Q: The target is a KTSC domain-containing protein, possibly just one domain of it, and the binder is a 79-residue minibinder.

Target sequence: MERTPVSSSNISAIGYDADNQVLEVEFTNGSVYSYSGVPSGEYEGFMNADSKGKYLHANIKNRYSFIRL

Starting binder: MSAAERLADLLRRLRARELPPTEAERRELERLLAELMAEARTERAKNEIEIFQIFFKGDFGTPDFDEYARFFVEFLERN

Here is the predicted structure of the unmutated complex.
């Protein structure tokens, strides 16, 4: 999965696999977290958010299961 | 008082104040987060702490950090 660089103080890049509904978030420390079951509308909302850090905390971290890659 | 309880208490006190946090308070938060990571027993807890450490490093002392801190305190109270 390829990740797209983003402008954020905490997130370096975001990737999405629509077929498998997998969202990958790369943080500024280099760690990558993989969130499962993320619909494409959530990904679009995340990418369009003014603050991706706030969006992640409000909508993603607590809603979807994840693993650290 | 556990490291989790001390951390939750400190975050709540910092959020209740209208003054910027001091460097001493930043260092104390950093120490408490390190203690909490050392005590973590599940991968979920370790991952939640790591993510908060990232946001602490990037945004401590800003209004955005206060919101991240609120979410983290809720995590601590549930787990």
């Amino acid at each position: 999965m390829e990740r797209t660089p983003v402008s954020s103080s905490n997130i370096s890049a975001i990737g999405y696999d629509a077929d498998n509904q997998v969202l990958e978030v790369e943080f500024t420390n280099g760690s990558v977290y993989s969130y499962s079951g993320v619909p494409s509308g959530e990904y679009e909302g995340f990418m369009n958010a003014d603050s991706k850090g706030k969006y992640l905390h409000a909508n993603i971290k607590n809603r979807y299961s994840f693993i650290r890659l | 008082m556990s490291a989790a309880e001390r951390l939750a208490d400190l975050l709540r006190r910092l959020r209740a104040r209208e003054l910027p946090p001091t460097e001493a308070e930043r260092r104390e938060l950093e120490r408490l987060l390190a203690e909490l990571m050392a005590e973590a027993r599940t991968e979920r807890a370790k991952n939640e702490i790591e993510i908060f450490q990232i946001f602490f490093k990037g945004d401590f002392g800003t209004p955005d950090f206060d919101e991240y801190a609120r979410f983290f305190v809720e995590f601590l109270e549930r787990n």

What is the site like?

A: It spans strands, loops and a helical stretch, mixing aromatic, polar and basic side chains. All structures and binding effects here are computed, and confirming them would take experiments. Each variant is compared with the parent sequence, the best design so far.

Q: What do I51V and I54W in helix 3 do?

A: The predicted effect is strongly negative. Both isoleucines lie against target F27 in the parent sequence. Shrinking one and enlarging the other may spoil that fit, but the variant has no reliable pose.

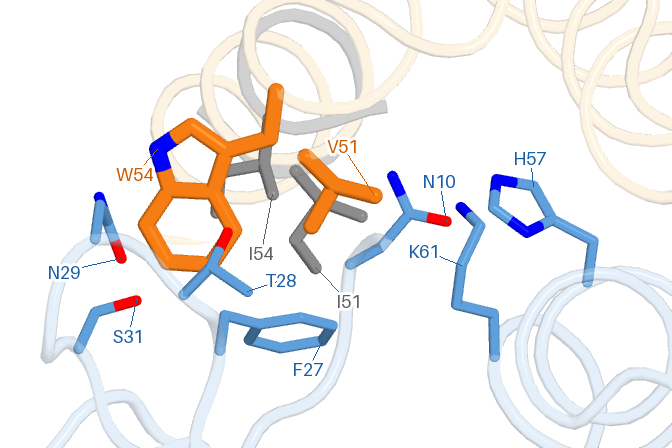
I51V and I54W overlaid on the parent pose near target F27, with old side chains gray, new ones orange and target residues blue. Only one of the repeated predictions is pictured each time, with dashes for its possible hydrogen bonds; some don't hold up in repeat predictions, and the text doesn't count them.

Q: What about N47Y, with F71Y in helix 4?

A: This variant is predicted to bind better and becomes the parent sequence. Y47 trades a hydrogen bond to target Y33 for bonds to target Y35 and the K61 backbone, its ring lying among aromatic residues. Y71 stays against target H57 and bonds to N62. Either edit could be responsible.

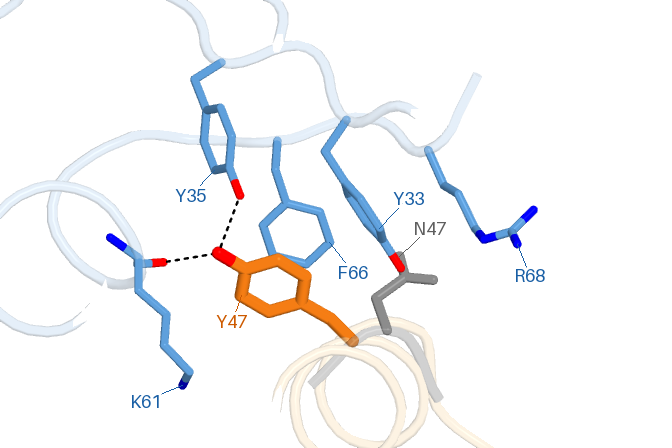
N47Y among target Y33, Y35, K61 and F66.

Q: And Y47Q, with T22D in a loop?

A: Predicted binding is worse. Glutamine keeps the hydrogen bonds but loses packing against target Y35, suggesting that the ring matters. Binder position 22 makes no lasting contact.

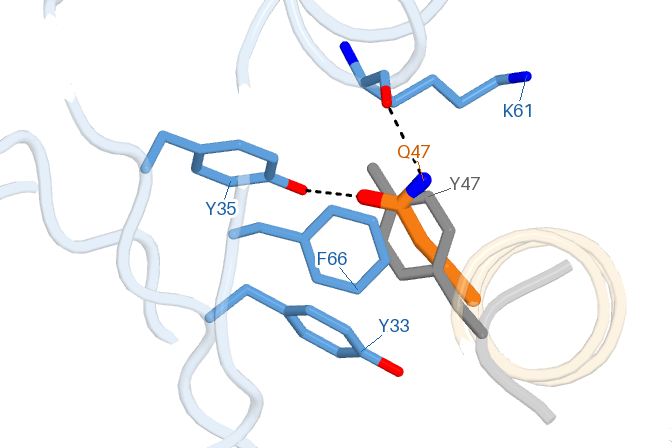
Y47Q beside target Y33 and Y35.

Q: How do Y47I and E50N fare?

A: They are predicted to bind far worse, with no dependable pose. Isoleucine cannot make tyrosine's side-chain hydrogen bonds, and neutral asparagine cannot replace E50's salt bridge to target R68. Both losses may contribute.

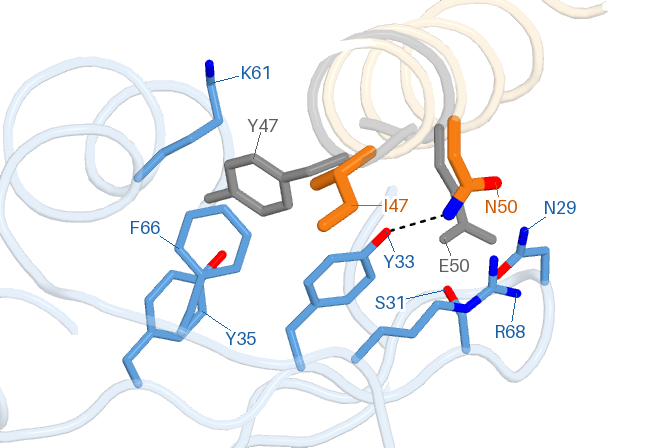
Y47I and E50N near target Y35 and R68.

Q: Suppose Y47Q comes with I54F?

A: The predicted effect is large and negative. Q47 loses packing with target Y35 and K61. F54 reaches target S31, while E50 loses its bond to target N29, perhaps disturbed by the larger neighbor.

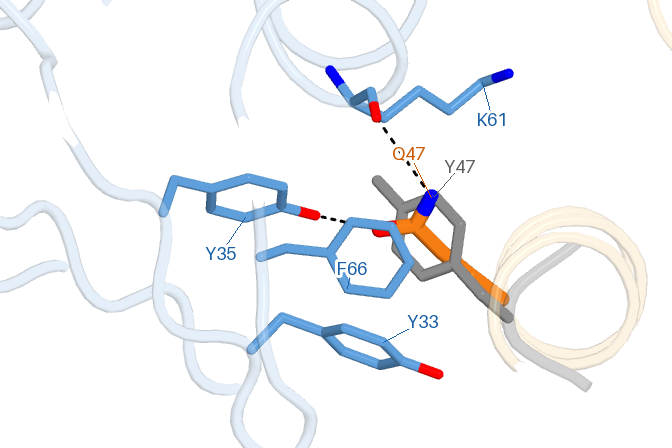
Y47Q with target Y35, K61 and F66.

Q: What follows from E50Y and Y68F?

A: Much worse predicted binding. Y50 rests against target Y33 and R68 but gives up the salt bridge and the hydrogen bonds to target N29 and Y33. Binder F68 loses a bond to the target K54 backbone. Packing seems a poor substitute for these polar contacts.

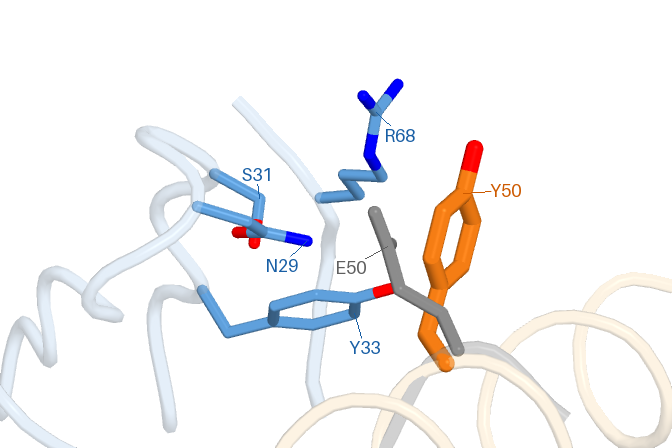
E50Y near target N29, Y33 and R68.

Q: How about E50D, I51Y and Y71S?

A: This variant is predicted to bind far worse. D50 keeps glutamate's partners, so the cause may lie elsewhere. Y51 shifts from target F27 toward L56 and H57, the small S71 only grazes the target, and Y47 loses its bond to the target K61 backbone.

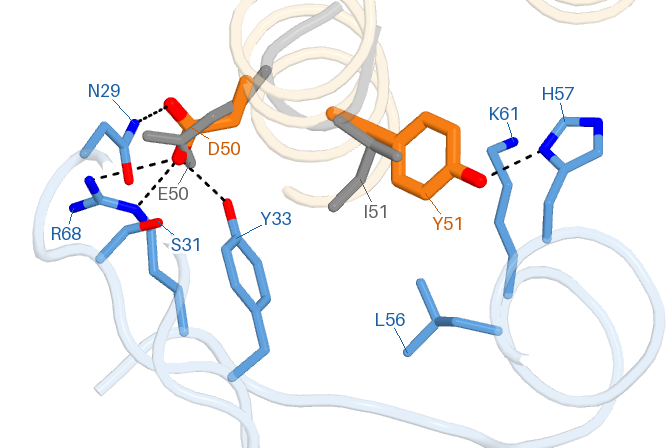
E50D and I51Y with target Y33, H57 and R68.

Q: And E48Y, E50R and F55Y, all in helix 3?

A: The predicted effect is sharply negative, and no trustworthy pose emerges. The edits remove the acids paired with target K61 and R68, and R50 may repel the latter. Y55 also adds a hydroxyl where phenylalanine meets target G53.

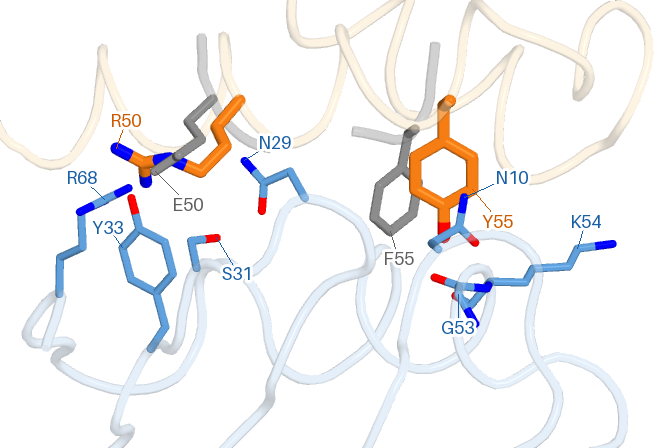
F55Y and E50R overlaid on the parent pose near target G53 and R68.

Q: What happens with R44E and E48I?

A: Binding is predicted to be worse. R44's hydrogen bond to target N62 and E48's salt bridge to target K61 disappear. The replacements hardly reach the target, which probably loosens this end of helix 3.

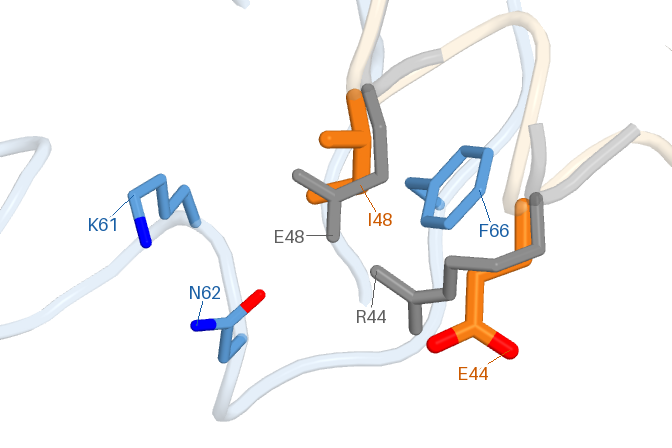
R44E and E48I beside target K61, N62 and F66.

Q: What of L10R in helix 1, with Y71D?

A: The predicted effect is positive, and both edits carry forward. D71 hydrogen-bonds to target H57 instead of N62, and binder E67 also meets that histidine, although F55 leaves it. A carboxylate plausibly suits histidine, but R10, despite having no steady contact, may contribute.

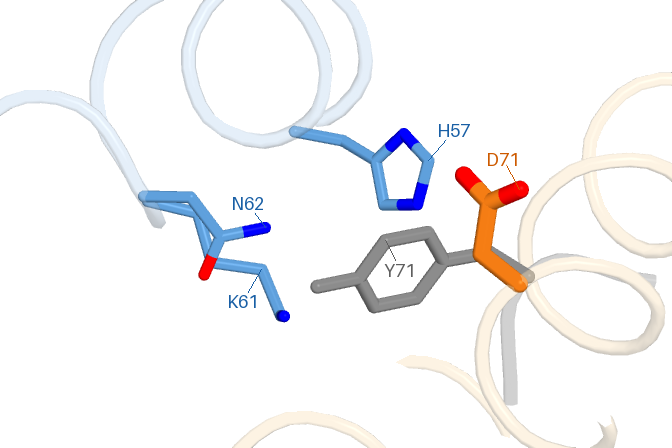
Y71D near target H57 and N62.

Q: How does I51F do with M37A in helix 2?

A: The pair is predicted to bind worse. F51 exchanges target F27 and Y33 for L56 and H57, keeping K61. Losing those aromatic partners may hurt, as might trimming binder M37 away from the interface.

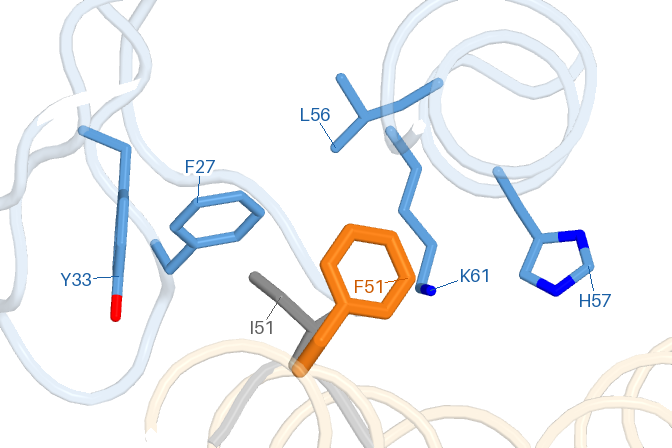
I51F among target F27, L56 and H57.

Q: And Y47Q, I51L and Y68D?

A: Their predicted effect is strongly negative. Q47 again loses packing, and L51 swaps target Y33 for L56. D68 gives up the tyrosine's contacts with target K54 and H57, probably because it is too short.

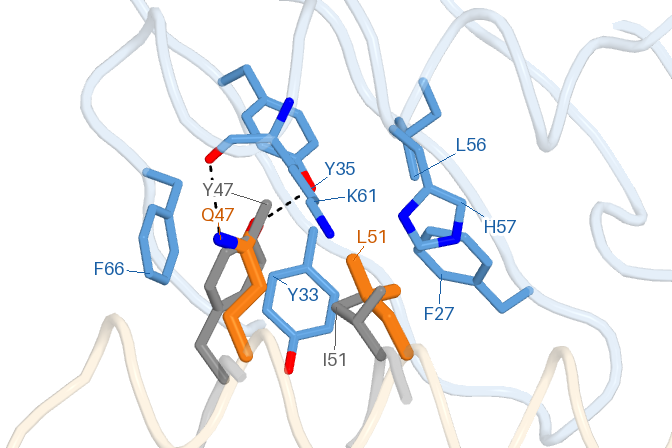
Y47Q and I51L near target Y33, Y35 and L56.

Q: What if I51F accompanies E74R in helix 4?

A: Predicted binding is worse. F51 again lacks contact with target F27 and Y33, and binder E67 leaves target H57. R74 adds no stable contact to compensate.

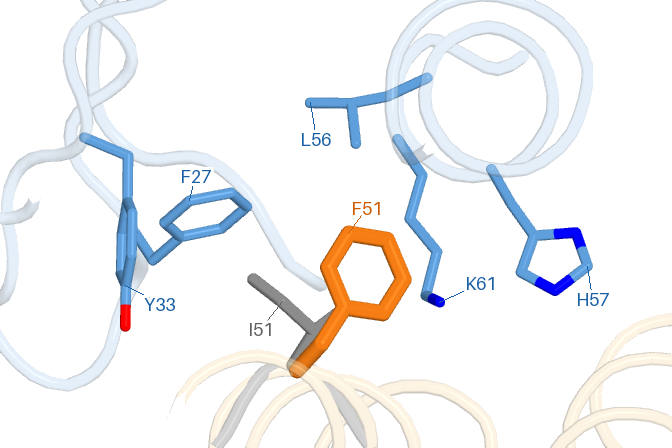
I51F with target F27, Y33 and H57.

Q: And I51F with T22D?

A: This variant is predicted to bind far worse. F51 makes the same exchange of partners, and D22 stays off the interface. The contacts do not explain the larger drop.

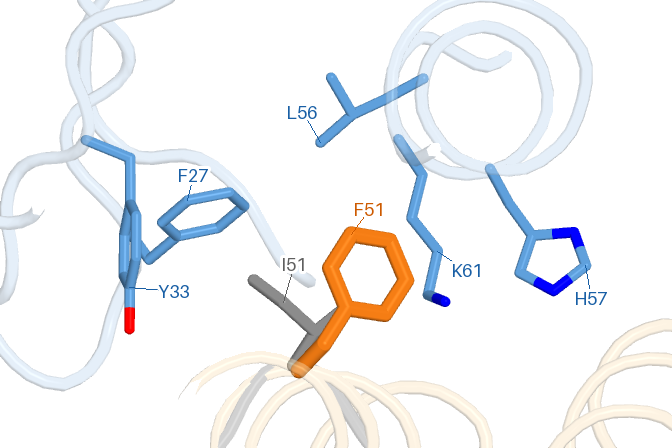
I51F beside target F27, L56 and K61.

Q: What do E43L, I54T and D71K do?

A: The predicted effect is very negative. L43 loses a faint contact with target F66, and the smaller T54 no longer reaches target N29. K71 still touches target H57 but without the hydrogen bond, consistent with an acid suiting it better.

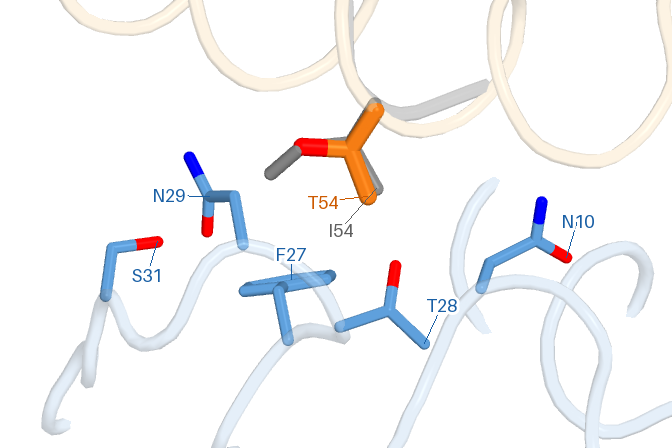
I54T near target N10, F27 and N29.

Q: How about D9S in helix 1 and G58S in helix 3?

A: The variant is predicted to bind better and is the new parent sequence. Where glycine only brushes target S9 and N10, serine sits against both and hydrogen-bonds to N10. That may outweigh binder D59's lost bond to target S9, though the effect cannot be separated from the noncontacting D9S.

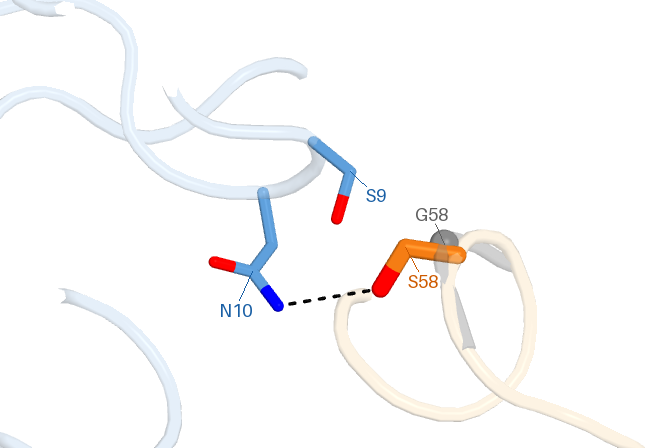
G58S beside target S9 and N10.

Q: What about Y47Q and I51L on this background?

A: The predicted effect is negative. Q47 keeps its hydrogen bonds but loses packing with target Y35, and L51 loses target Y33. Both seem to cover the aromatic surface less well.

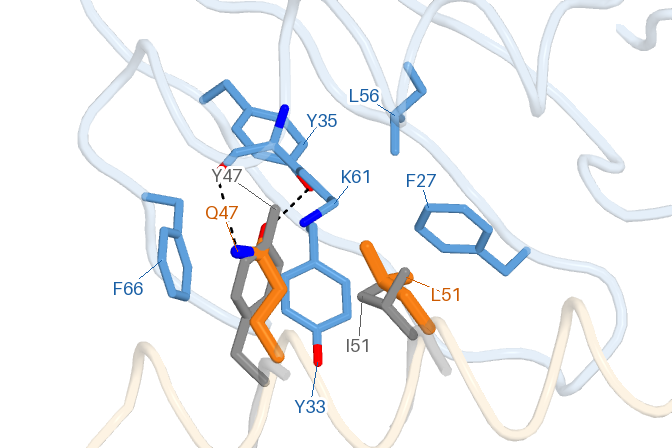
Y47Q and I51L with target F27, Y33 and Y35.

Q: And I51F with P20E in a loop and E25V in helix 2?

A: Predicted binding is better, and all three edits are kept. F51 loses target Y33 and gains L56 and H57, this time retaining F27, which may be the difference. Neither E20 nor V25 steadily touches the target, so any help from them is presumably indirect.

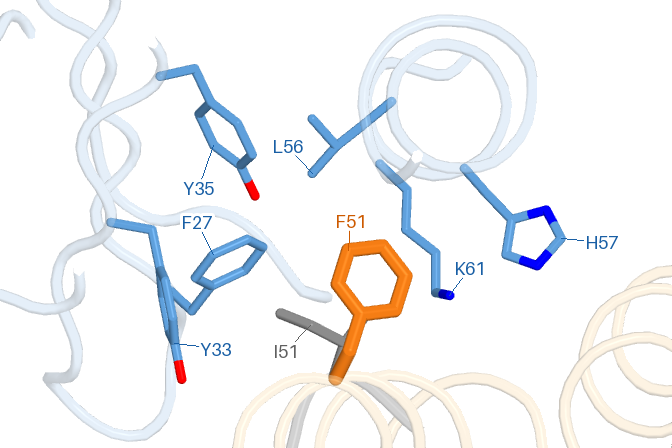
I51F among target F27, L56, H57 and K61.

Q: Which design is best overall?

A: The one carrying D9S, L10R, P20E, E25V, N47Y, I51F, G58S and F71D. It is predicted to bind far better than the start, with a confidently modelled interface.

Final binder: MSAAERLASRLRRLRARELEPTEAVRRELERLLAELMAEARTERAKYEIEFFQIFFKSDFGTPDFDEYARDFVEFLERN

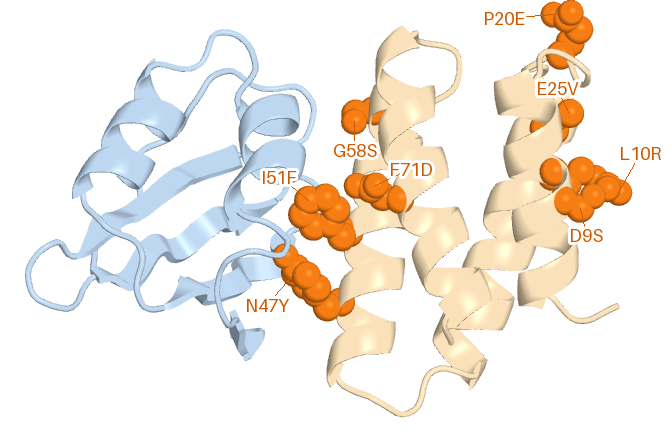
The final complex, with the target pale blue, the binder pale orange and side chains that differ from the start as orange spheres.

Q: What does this target want from a binder?

A: The predictions favor an interface carried by helix 3. Tyrosine at binder position 47 combines packing and hydrogen bonding around target Y35, while I54 and a hydrophobic residue at 51 cover target F27. Phenylalanine at 51 is favored only in the variant where it keeps that contact.

Around this core, they favor acids at 48 and 50 facing target K61 and R68, R44 against target F66, and F55, S58 and D59 by target N10. In helix 4, D64 pairs with target K54, while Y68 and D71 meet target H57.

They disfavor variants that remove the acids at 48 or 50, lose the ring at 47 or 68, or replace I54. Because the edits come in groups, each of these preferences is an inference.